An arginine on a helix, just ahead of a strand with two consecutive glycines, marks this site on the stress-response A/B barrel domain-containing protein. The binder is an antibody Fv. All structures and outcomes here are model predictions, not experimental results.

Target sequence: MTIRNVVMWKLATEDPAERAEQAARIKAGLESLPAAVPEILSFEVGIDALFPGDNHDVVLIGDFADAEALQRYIDAPAHKEVAGYIRTVVGGRSAVDFEL

Starting binder: VH: QVQLVQSGAEVKKPGASVKVSCKASGYTGERDEMNWVRQATGQGLEWMGWMDLKDGDTGYAQKFQGRVTMTRNTSISTAYMELSSLRSEDTAVYYCAREVWHPISGKPKLREVWGQGTTVTVSS VL: QSVLTQPPSVSAAPGQKVTISCSGSSSNIGGFNVYWYQQLPGTAPKLLIYSNSSRPSGIPDRFSGSKSGTSATLGITGLQTGDEADYYCGTWDSSLGYAFVFGGGTKLTVL

In silico complex, binder last:
Amino acid sequence: MTIRNVVMWKLATEDPAERAEQAARIKAGLESLPAAVPEILSFEVGIDALFPGDNHDVVLIGDFADAEALQRYIDAPAHKEVAGYIRTVVGGRSAVDFEL
Amino acid sequence: QVQLVQSGAEVKKPGASVKVSCKASGYTGERDEMNWVRQATGQGLEWMGWMDLKDGDTGYAQKFQGRVTMTRNTSISTAYMELSSLRSEDTAVYYCAREVWHPISGKPKLREVWGQGTTVTVSS
Amino acid sequence: QSVLTQPPSVSAAPGQKVTISCSGSSSNIGGFNVYWYQQLPGTAPKLLIYSNSSRPSGIPDRFSGSKSGTSATLGITGLQTGDEADYYCGTWDSSLGYAFVFGGGTKLTVL
């Protein structure tokens, strides 16, 4: 069963310039992953346009063939590098993994 | 309130392994991460790694890569840090530290809670 | 030696102000949020400052943090004898694979 992974992040910084820079860096890092991680069937990254500071700042929507493929993506070196950065700048993370 | 209770002191021989447990009571919040930090007597703090308690993702300090394994048992709310191939330089107090962020809407606020520490002595 | 440099010790009289510095580089303080920790004798560390200048609940406003370039500073005003402790800065470092690093620590003596 195809798994859709939806993740949203809230940045820890309260500085608008830092928030914009960090969100852009997260987006760029995530968008580099499909070329490096074959388990990714589809990948979409968004940055909040309307309510910065209120809403979560970045969203990822990714599709995987099954839960085992999602786990291999999580364990991939390219993902660990991007996730390593993300965890240094975020204050909150929410996720849902559901079957399509 | 979140509380962290660590397993008791350990005495080990060089070459053995140690597994320190850290039980969290009152899990709360949407972000739930455990860090492990050690401190040799009279020395500073040394970060060993972290674990995301929800999905099991980990990151280890390069110094410990290959010797450290962090795991969890969610049914009993317990995280573990195992360090193998022990040597005298590993003698230290080992701490778990939990990061809890609240609330996610609005301004994120960090609460960090530390366990009481577990003394590990490595001697011949 | 830590990649974050702190003075080994500082001292001041009760009621006075003290600052504790933390010097790093563009790969750590220059690019990442700074944290400060207090460790009272015989106890586990406690978070004093996160995200450069934010205080957790229960930390009085006489503790302050700031960051400029590749350096960070912890300020303590209205010193009390109970403030006598070791103080550590900490931050992420990208040159170490996004590892967290602590400074070497500063012993505060209240005379």
């Amino acid at each position: 069963m195809t798994i859709r992974n939806v993740v949203m992040w809230k940045l820890a910084t309260e500085d608008p310039a830092e928030r914009a820079e960090q969100a852009a860096r997260i987006k760029a890092g995530l968008e580099s992953l499909p070329a490096a991680v074959p388990e990714i069937l589809s990948f979409e990254v968004g940055i909040d346009a309307l309510f910065p500071g209120d809403n979560h700042d970045v969203v990822l929507i990714g599709d995987f063939a099954d839960a085992e493929a999602l786990q291999r993506y999580i364990d991939a070196p390219a993902h660990k590098e991007v996730a390593g950065y993300i965890r240094t700048v975020v204050g909150g993370r929410s996720a849902v993994d559901f079957e399509l | 309130q979140v509380q962290l209770v660590q397993s008791g002191a350990e005495v080990k021989k060089p070459g053995a392994s140690v597994k320190v447990s850290c039980k969290a009571s009152g899990y709360t919040g949407e972000r739930d991460e455990m860090n492990w930090v050690r401190q040799a007597t009279g020395q500073g703090l040394e970060w060993m790694g972290w674990m995301d308690l929800k999905d099991g993702d980990t990151g280890y300090a390069q110094k410990f890569q290959g010797r450290v394994t962090m795991t969890r048992n969610t049914s009993i709310s317990t995280a573990y840090m195992e360090l193998s191939s022990l040597r005298s330089e590993d003698t230290a107090v080992y701490y778990c530290a939990r990061e809890v962020w609240h609330p996610i809407s609005g301004k994120p606020k960090l609460r960090e809670v530390w366990g009481q520490g577990t003394t590990v002595t490595v001697s011949s | 030696q830590s990649v974050l440099t702190q003075p080994p010790s500082v001292s001041a009289a009760p009621g006075q102000k003290v600052t504790i510095s933390c010097s790093g580089s563009s790969s750590n303080i220059g690019g990442f949020n700074v944290y400060w920790y207090q460790q009272l004798p015989g106890t586990a560390p406690k978070l004093l400052i996160y995200s450069n200048s934010s205080r957790p609940s229960g930390i009085p406003d006489r503790f302050s943090g700031s960051k400029s370039g590749t350096s960070a500073t912890l300020g303590i005003t209205g010193l009390q004898t109970g403030d006598e402790a070791d103080y550590y800065c900490g931050t992420w470092d990208s040159s170490l694979g996004y590892a967290f690093v602590f400074g070497g620590g500063t012993k505060l003596t209240v005379l």

Numbering is sequential along each chain. Binder residues carry VH or VL, and all others belong to the target. Each variant is made from the template, the best design so far.

True or false: asparagine in place of VL Phe32 weakens predicted binding. False, it strengthens it, and this variant becomes the template. In CDR-L1, the phenylalanine rests against Tyr85 and Thr88, whereas asparagine only grazes them and Arg25. Its neighbours gain hydrogen bonds, the VL Gly31 backbone to Arg25 and VL Asn33 to Gln22, so the smaller residue may let the loop settle better.

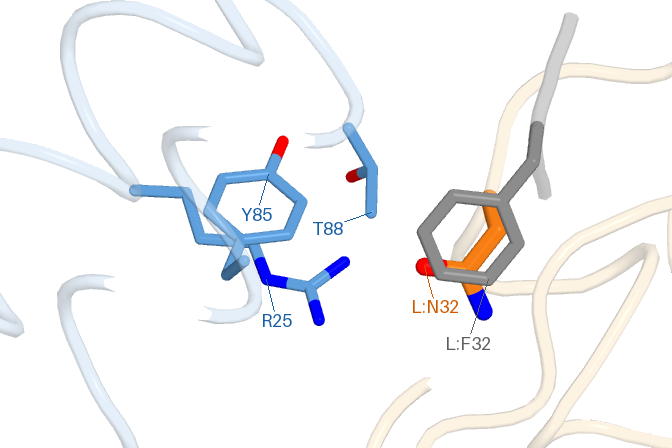
Asparagine (orange) in place of VL Phe32 (gray), with target residues Arg25, Tyr85 and Thr88 (blue). Dashes in these pictures mark polar contacts in a single prediction; the text counts only contacts that most of the models share.

Rank glutamine in place of VL Trp92 against the template: which is expected to bind more strongly? The template. The CDR-L3 tryptophan lies against Arg87 and Thr88, while glutamine reaches only Thr88, although that difference need not be the cause.

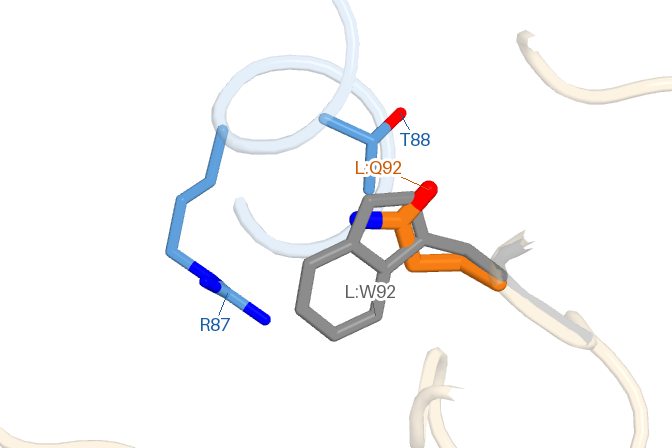
Glutamine in place of VL Trp92, with Arg87 and Thr88.

Would alanine in place of VL Trp92 make predicted binding better or worse? Neither; it is about the same, and tryptophan stays. Alanine also keeps only Thr88, so losing Arg87 cannot alone explain glutamine's result. Perhaps a polar amide is costly to bury here.

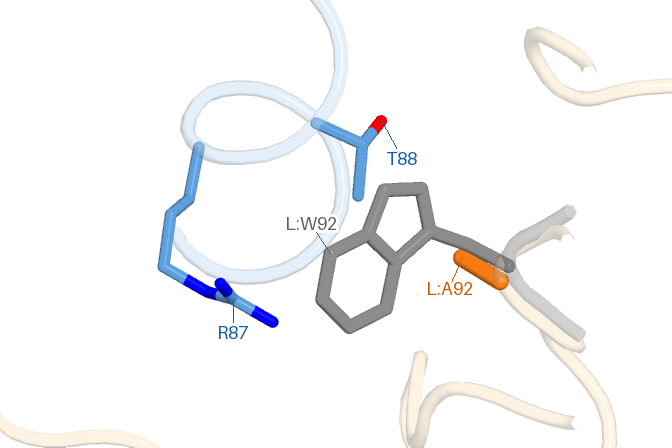
Alanine in place of VL Trp92, with Arg87 and Thr88.

Does isoleucine in place of VH Gly106 improve modelled binding, or is it a liability? It is neutral, and is not kept. A backbone hydrogen bond from CDR-H3 to Lys10 gives way to a glancing contact, suggesting that this bond is dispensable.

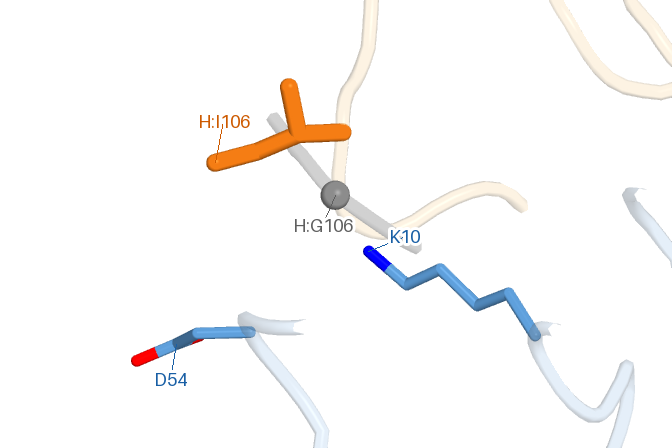
Isoleucine in place of VH Gly106, with Lys10 and Asp54.

Is arginine in place of VL Gly31 deleterious to predicted binding? Yes, so glycine stays. The backbone hydrogen bond to Arg25 survives, but the new side chain lies against that same arginine. Repulsion between the positive charges is the likely cost.

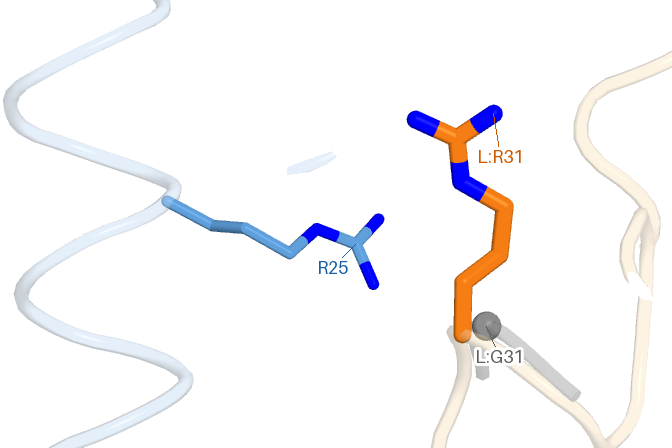
Arginine in place of VL Gly31, with Arg25.

True or false: tyrosine in place of VL Asn52, together with histidine in place of VL Tyr98, weakens computed binding. True, and neither is kept. In CDR-L2, tyrosine touches Asp15 and Glu18 but lacks asparagine's hydrogen bond to Glu18. In CDR-L3, histidine retains Gly84 and Tyr85, loses Thr88, and hydrogen-bonds to Glu81 instead of Arg25.

The VL Gly31 backbone also releases Arg25. A new salt bridge from VL Lys67 to Glu18 and a hydrogen bond from VL Ser51 to the Ala12 backbone apparently fail to compensate. Neither change can be blamed individually.

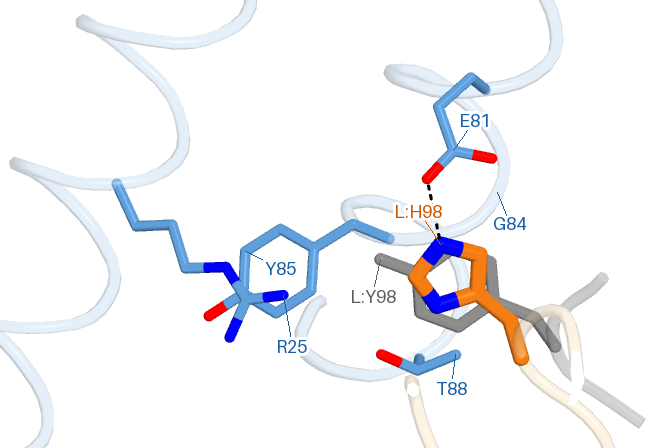
Histidine in place of VL Tyr98, with Arg25, Glu81, Gly84, Tyr85 and Thr88.

Rank isoleucine in place of VH Arg31, plus alanine in place of VH Pro108, against the template: which binds more strongly? The variant is predicted to be stronger, and both changes carry forward. The CDR-H1 arginine hydrogen-bonds to the backbones of Arg87 and Val90, but brings its charge close to Arg87. Isoleucine removes that conflict and lies along Val90, Gly91, Gly92 and Arg93, where the glycines plausibly allow a close approach.

In CDR-H3, alanine keeps proline's contact with Gly91 and exchanges Lys10 for Ala12, forming a backbone-to-backbone hydrogen bond there. Unlike proline, it has an amide hydrogen to donate. VH Glu30 also gains contact with Gly92 and hydrogen bonds to His56 and the Arg93 backbone. Either change, or both, could supply the benefit.

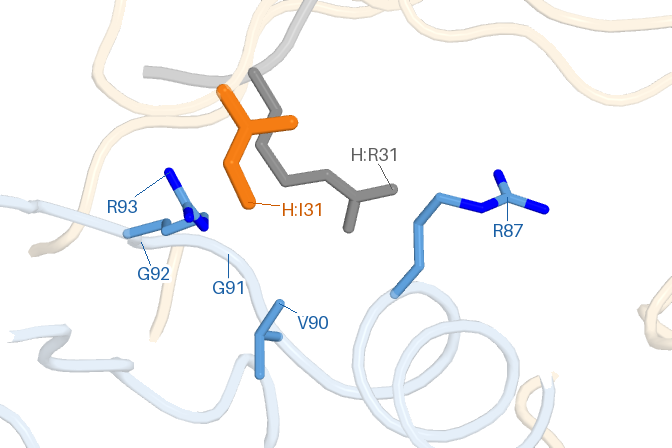
Isoleucine in place of VH Arg31, with Arg87 and Val90 through Arg93.

Would glutamate in place of VL Gly31 give better or worse binding? The prediction is about the same, so the template stands. Glycine now only brushes Arg25 and Tyr85, while glutamate forms a salt bridge with Arg25. Losses elsewhere may offset it: VH Ala108 leaves Ala12, and the VH Gly106 backbone loses a hydrogen bond to Arg19.

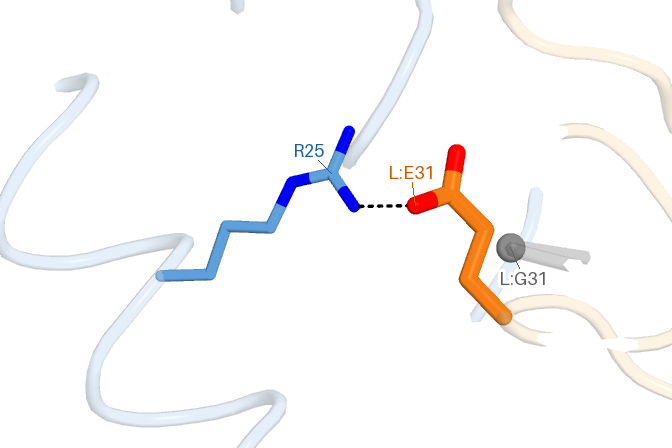
Glutamate in place of VL Gly31, with Arg25.

Does threonine in place of VH Glu30, with asparagine in place of VH Ile31, improve binding, or is it a liability? The pair is a predicted liability and is dropped. Glutamate's hydrogen bonds and isoleucine's packing give way to faint contacts around Gly91. VH Pro103 also loses Lys10 and His56, and VH Ile104 its backbone bond to Lys10. The hold on the strands seems to loosen, though each change's share is unknown.

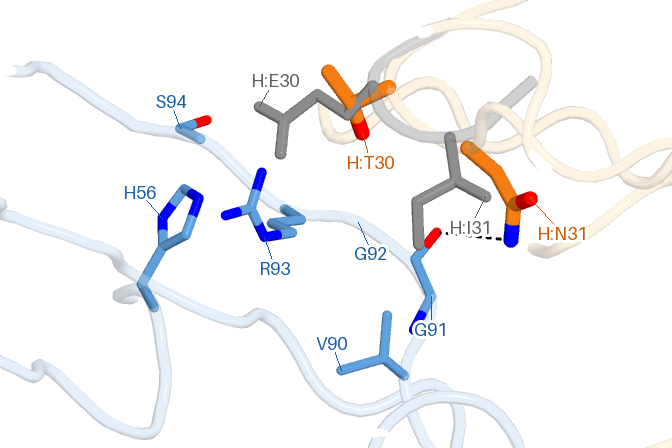
Threonine and asparagine in place of VH Glu30 and VH Ile31, with His56 and Val90 through Ser94.

Is aspartate in place of VL Asn33 deleterious to modelled binding? Yes, and asparagine stays. In this template it only skims Gln22, Thr88 and Val89. Aspartate hydrogen-bonds to Gln22 but puts a negative charge near Glu18, which probably repels it. CDR-H3 also loses hydrogen bonds to Asp54 and Arg19.

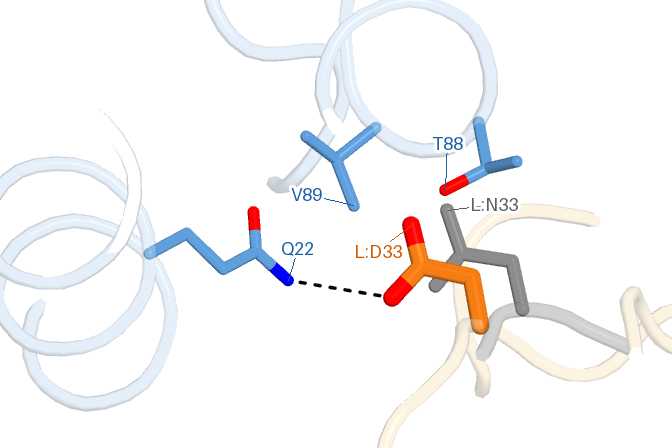
Aspartate in place of VL Asn33, with Gln22, Thr88 and Val89.

True or false: leucine in place of VL Asn33 makes a weaker binder. True; it is predicted to be far weaker and is set aside. Leucine settles against Val89, but VH Glu30 loses His56, VH Ile31 loses Val90 and VH Pro103 loses Lys10. A bulkier, nonpolar side chain here may shift the whole Fv.

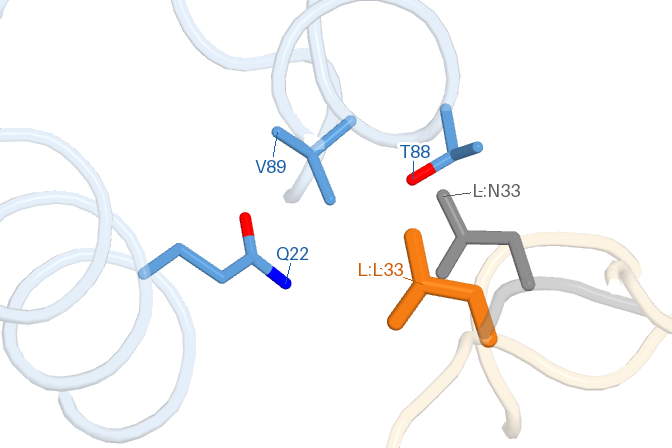
Leucine in place of VL Asn33, with Gln22, Thr88 and Val89.

Rank isoleucine in place of VH Pro103 against the template: which has the stronger computed binding? The variant, which becomes the template. Proline contacts Lys10, His56 and Gly92, and isoleucine only Lys10. VH Lys109 gains a salt bridge to Glu14, the backbone bond to Lys10 passes from VH Ile104 to VH Gly106, and VH Glu30 loses its bonds to His56 and Arg93. Removing proline's constraint may let CDR-H3 fit better, but these mixed contacts do not settle the reason.

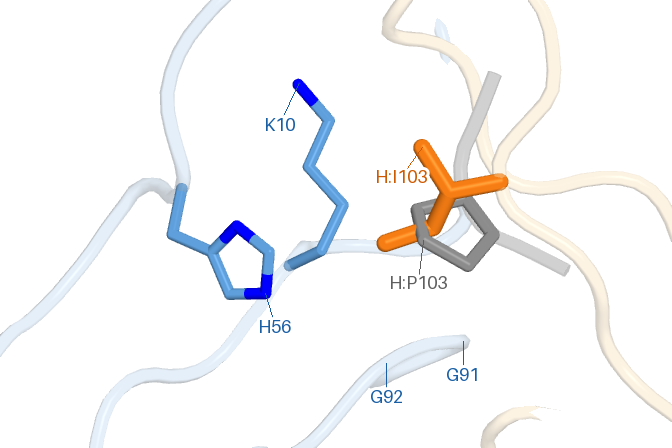
Isoleucine in place of VH Pro103, with Lys10, His56, Gly91 and Gly92.

Would alanine in place of VL Trp92 bind better or worse on this template? Neither; predicted binding is again about the same, and tryptophan remains. Alanine keeps Thr88 and loses Arg87, while VL Tyr98 gains a hydrogen bond to Glu81 and VH Glu30 leaves Gly92. The large ring appears optional.

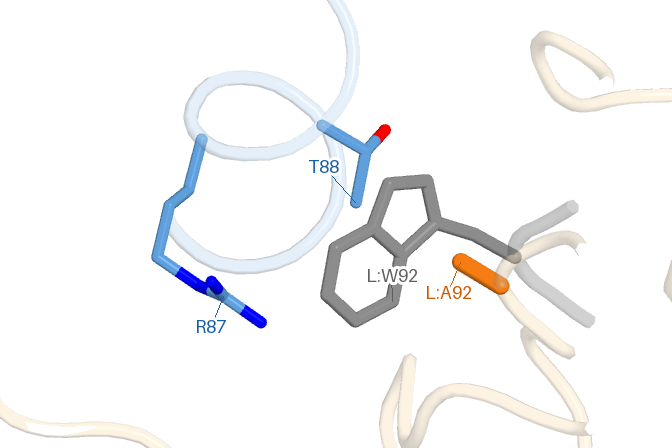
Alanine in place of VL Trp92, with Arg87 and Thr88.

Does histidine in place of VL Asn52 improve expected binding, or is it a liability? It is a liability, and is not kept. Both residues hydrogen-bond to Glu18, so the direct contact explains little. VL Asn33 loses its bond to Gln22, hinting that the ring disturbs the neighbouring loop.

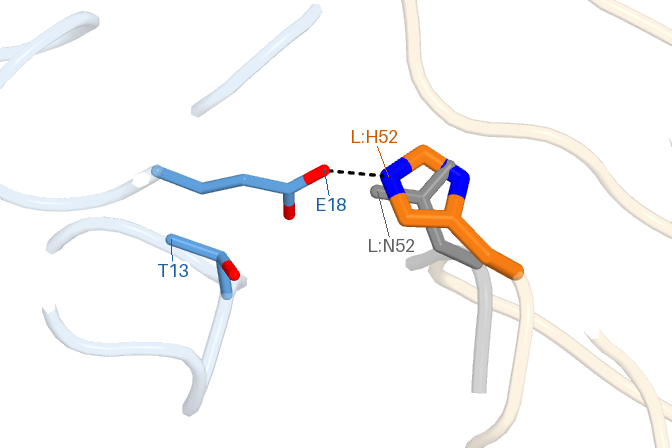
Histidine in place of VL Asn52, with Thr13 and Glu18.

Is serine in place of VH Trp50 deleterious to predicted binding? Yes, and the template stands. The CDR-H2 tryptophan lies against Arg87, whereas serine offers it a hydrogen bond. An aromatic face can attract arginine's flat, positive end, and a small hydroxyl is probably a poor substitute.

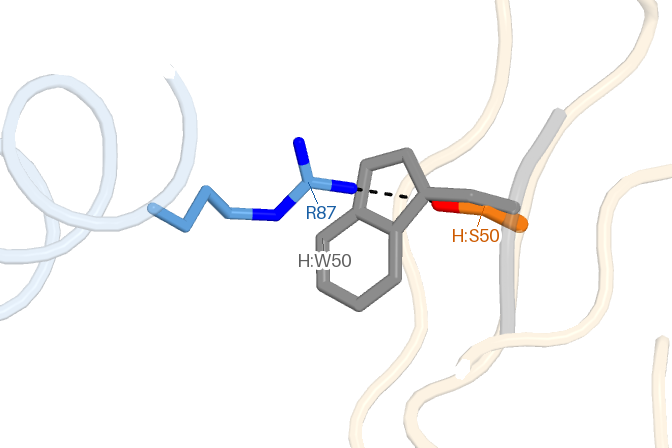
Serine in place of VH Trp50, with Arg87.

True or false: valine in place of VH Trp50 weakens modelled binding. True, by a wide margin, so tryptophan stays. Valine still contacts Arg87, VH Glu33 gains packing there, and VH Glu30 gains hydrogen bonds to Arg93 and Ser94, while VL Asn33 loses Gln22. Together with serine, this suggests that the broad ring matters, though the contacts do not explain the size of the drop.

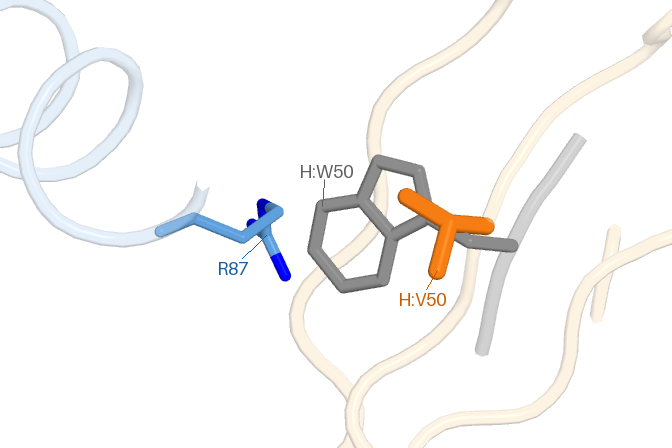
Valine in place of VH Trp50, with Arg87.

The best design overall carries VL Asn32, VH Ile31, VH Ile103 and VH Ala108. It is predicted to bind far better than the start, with a confidently modelled interface.

Final binder: VH: QVQLVQSGAEVKKPGASVKVSCKASGYTGEIDEMNWVRQATGQGLEWMGWMDLKDGDTGYAQKFQGRVTMTRNTSISTAYMELSSLRSEDTAVYYCAREVWHIISGKAKLREVWGQGTTVTVSS VL: QSVLTQPPSVSAAPGQKVTISCSGSSSNIGGNNVYWYQQLPGTAPKLLIYSNSSRPSGIPDRFSGSKSGTSATLGITGLQTGDEADYYCGTWDSSLGYAFVFGGGTKLTVL

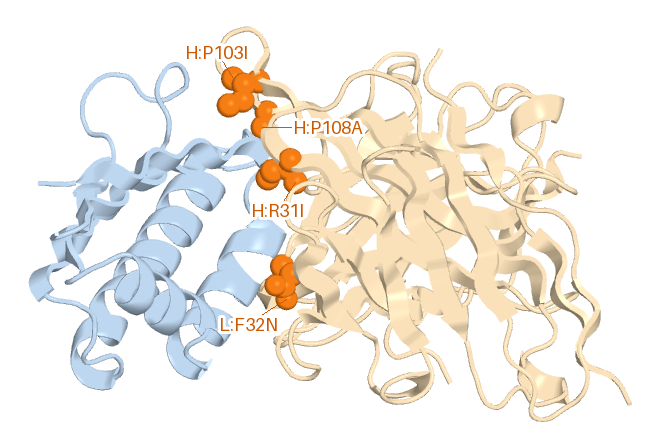
The final complex, with the target pale blue, the binder pale orange and side chains that differ from the start as orange spheres.

The predictions favor a binder that meets Arg87 with an aromatic ring at VH Trp50, alongside a salt bridge from VH Glu33. Along Val90 to Gly92 they favor nonpolar VH Ile31 and small VH Ala108, supported only as a pair. In CDR-H3, VH Ile103 is preferred to proline beside Lys10, with VH Lys109 reaching Glu14.

Against the helices, they favor small, neutral asparagines at VL positions 32, 33 and 52, and retain VL Tyr98 across Gly84, Tyr85 and Thr88. VL position 92 accepts tryptophan or alanine but fares worse with glutamine. They disfavor like charges near Arg25 or Glu18, and possibly Arg87, along with extra bulk at VL positions 33 and 52 and small replacements for VH Trp50.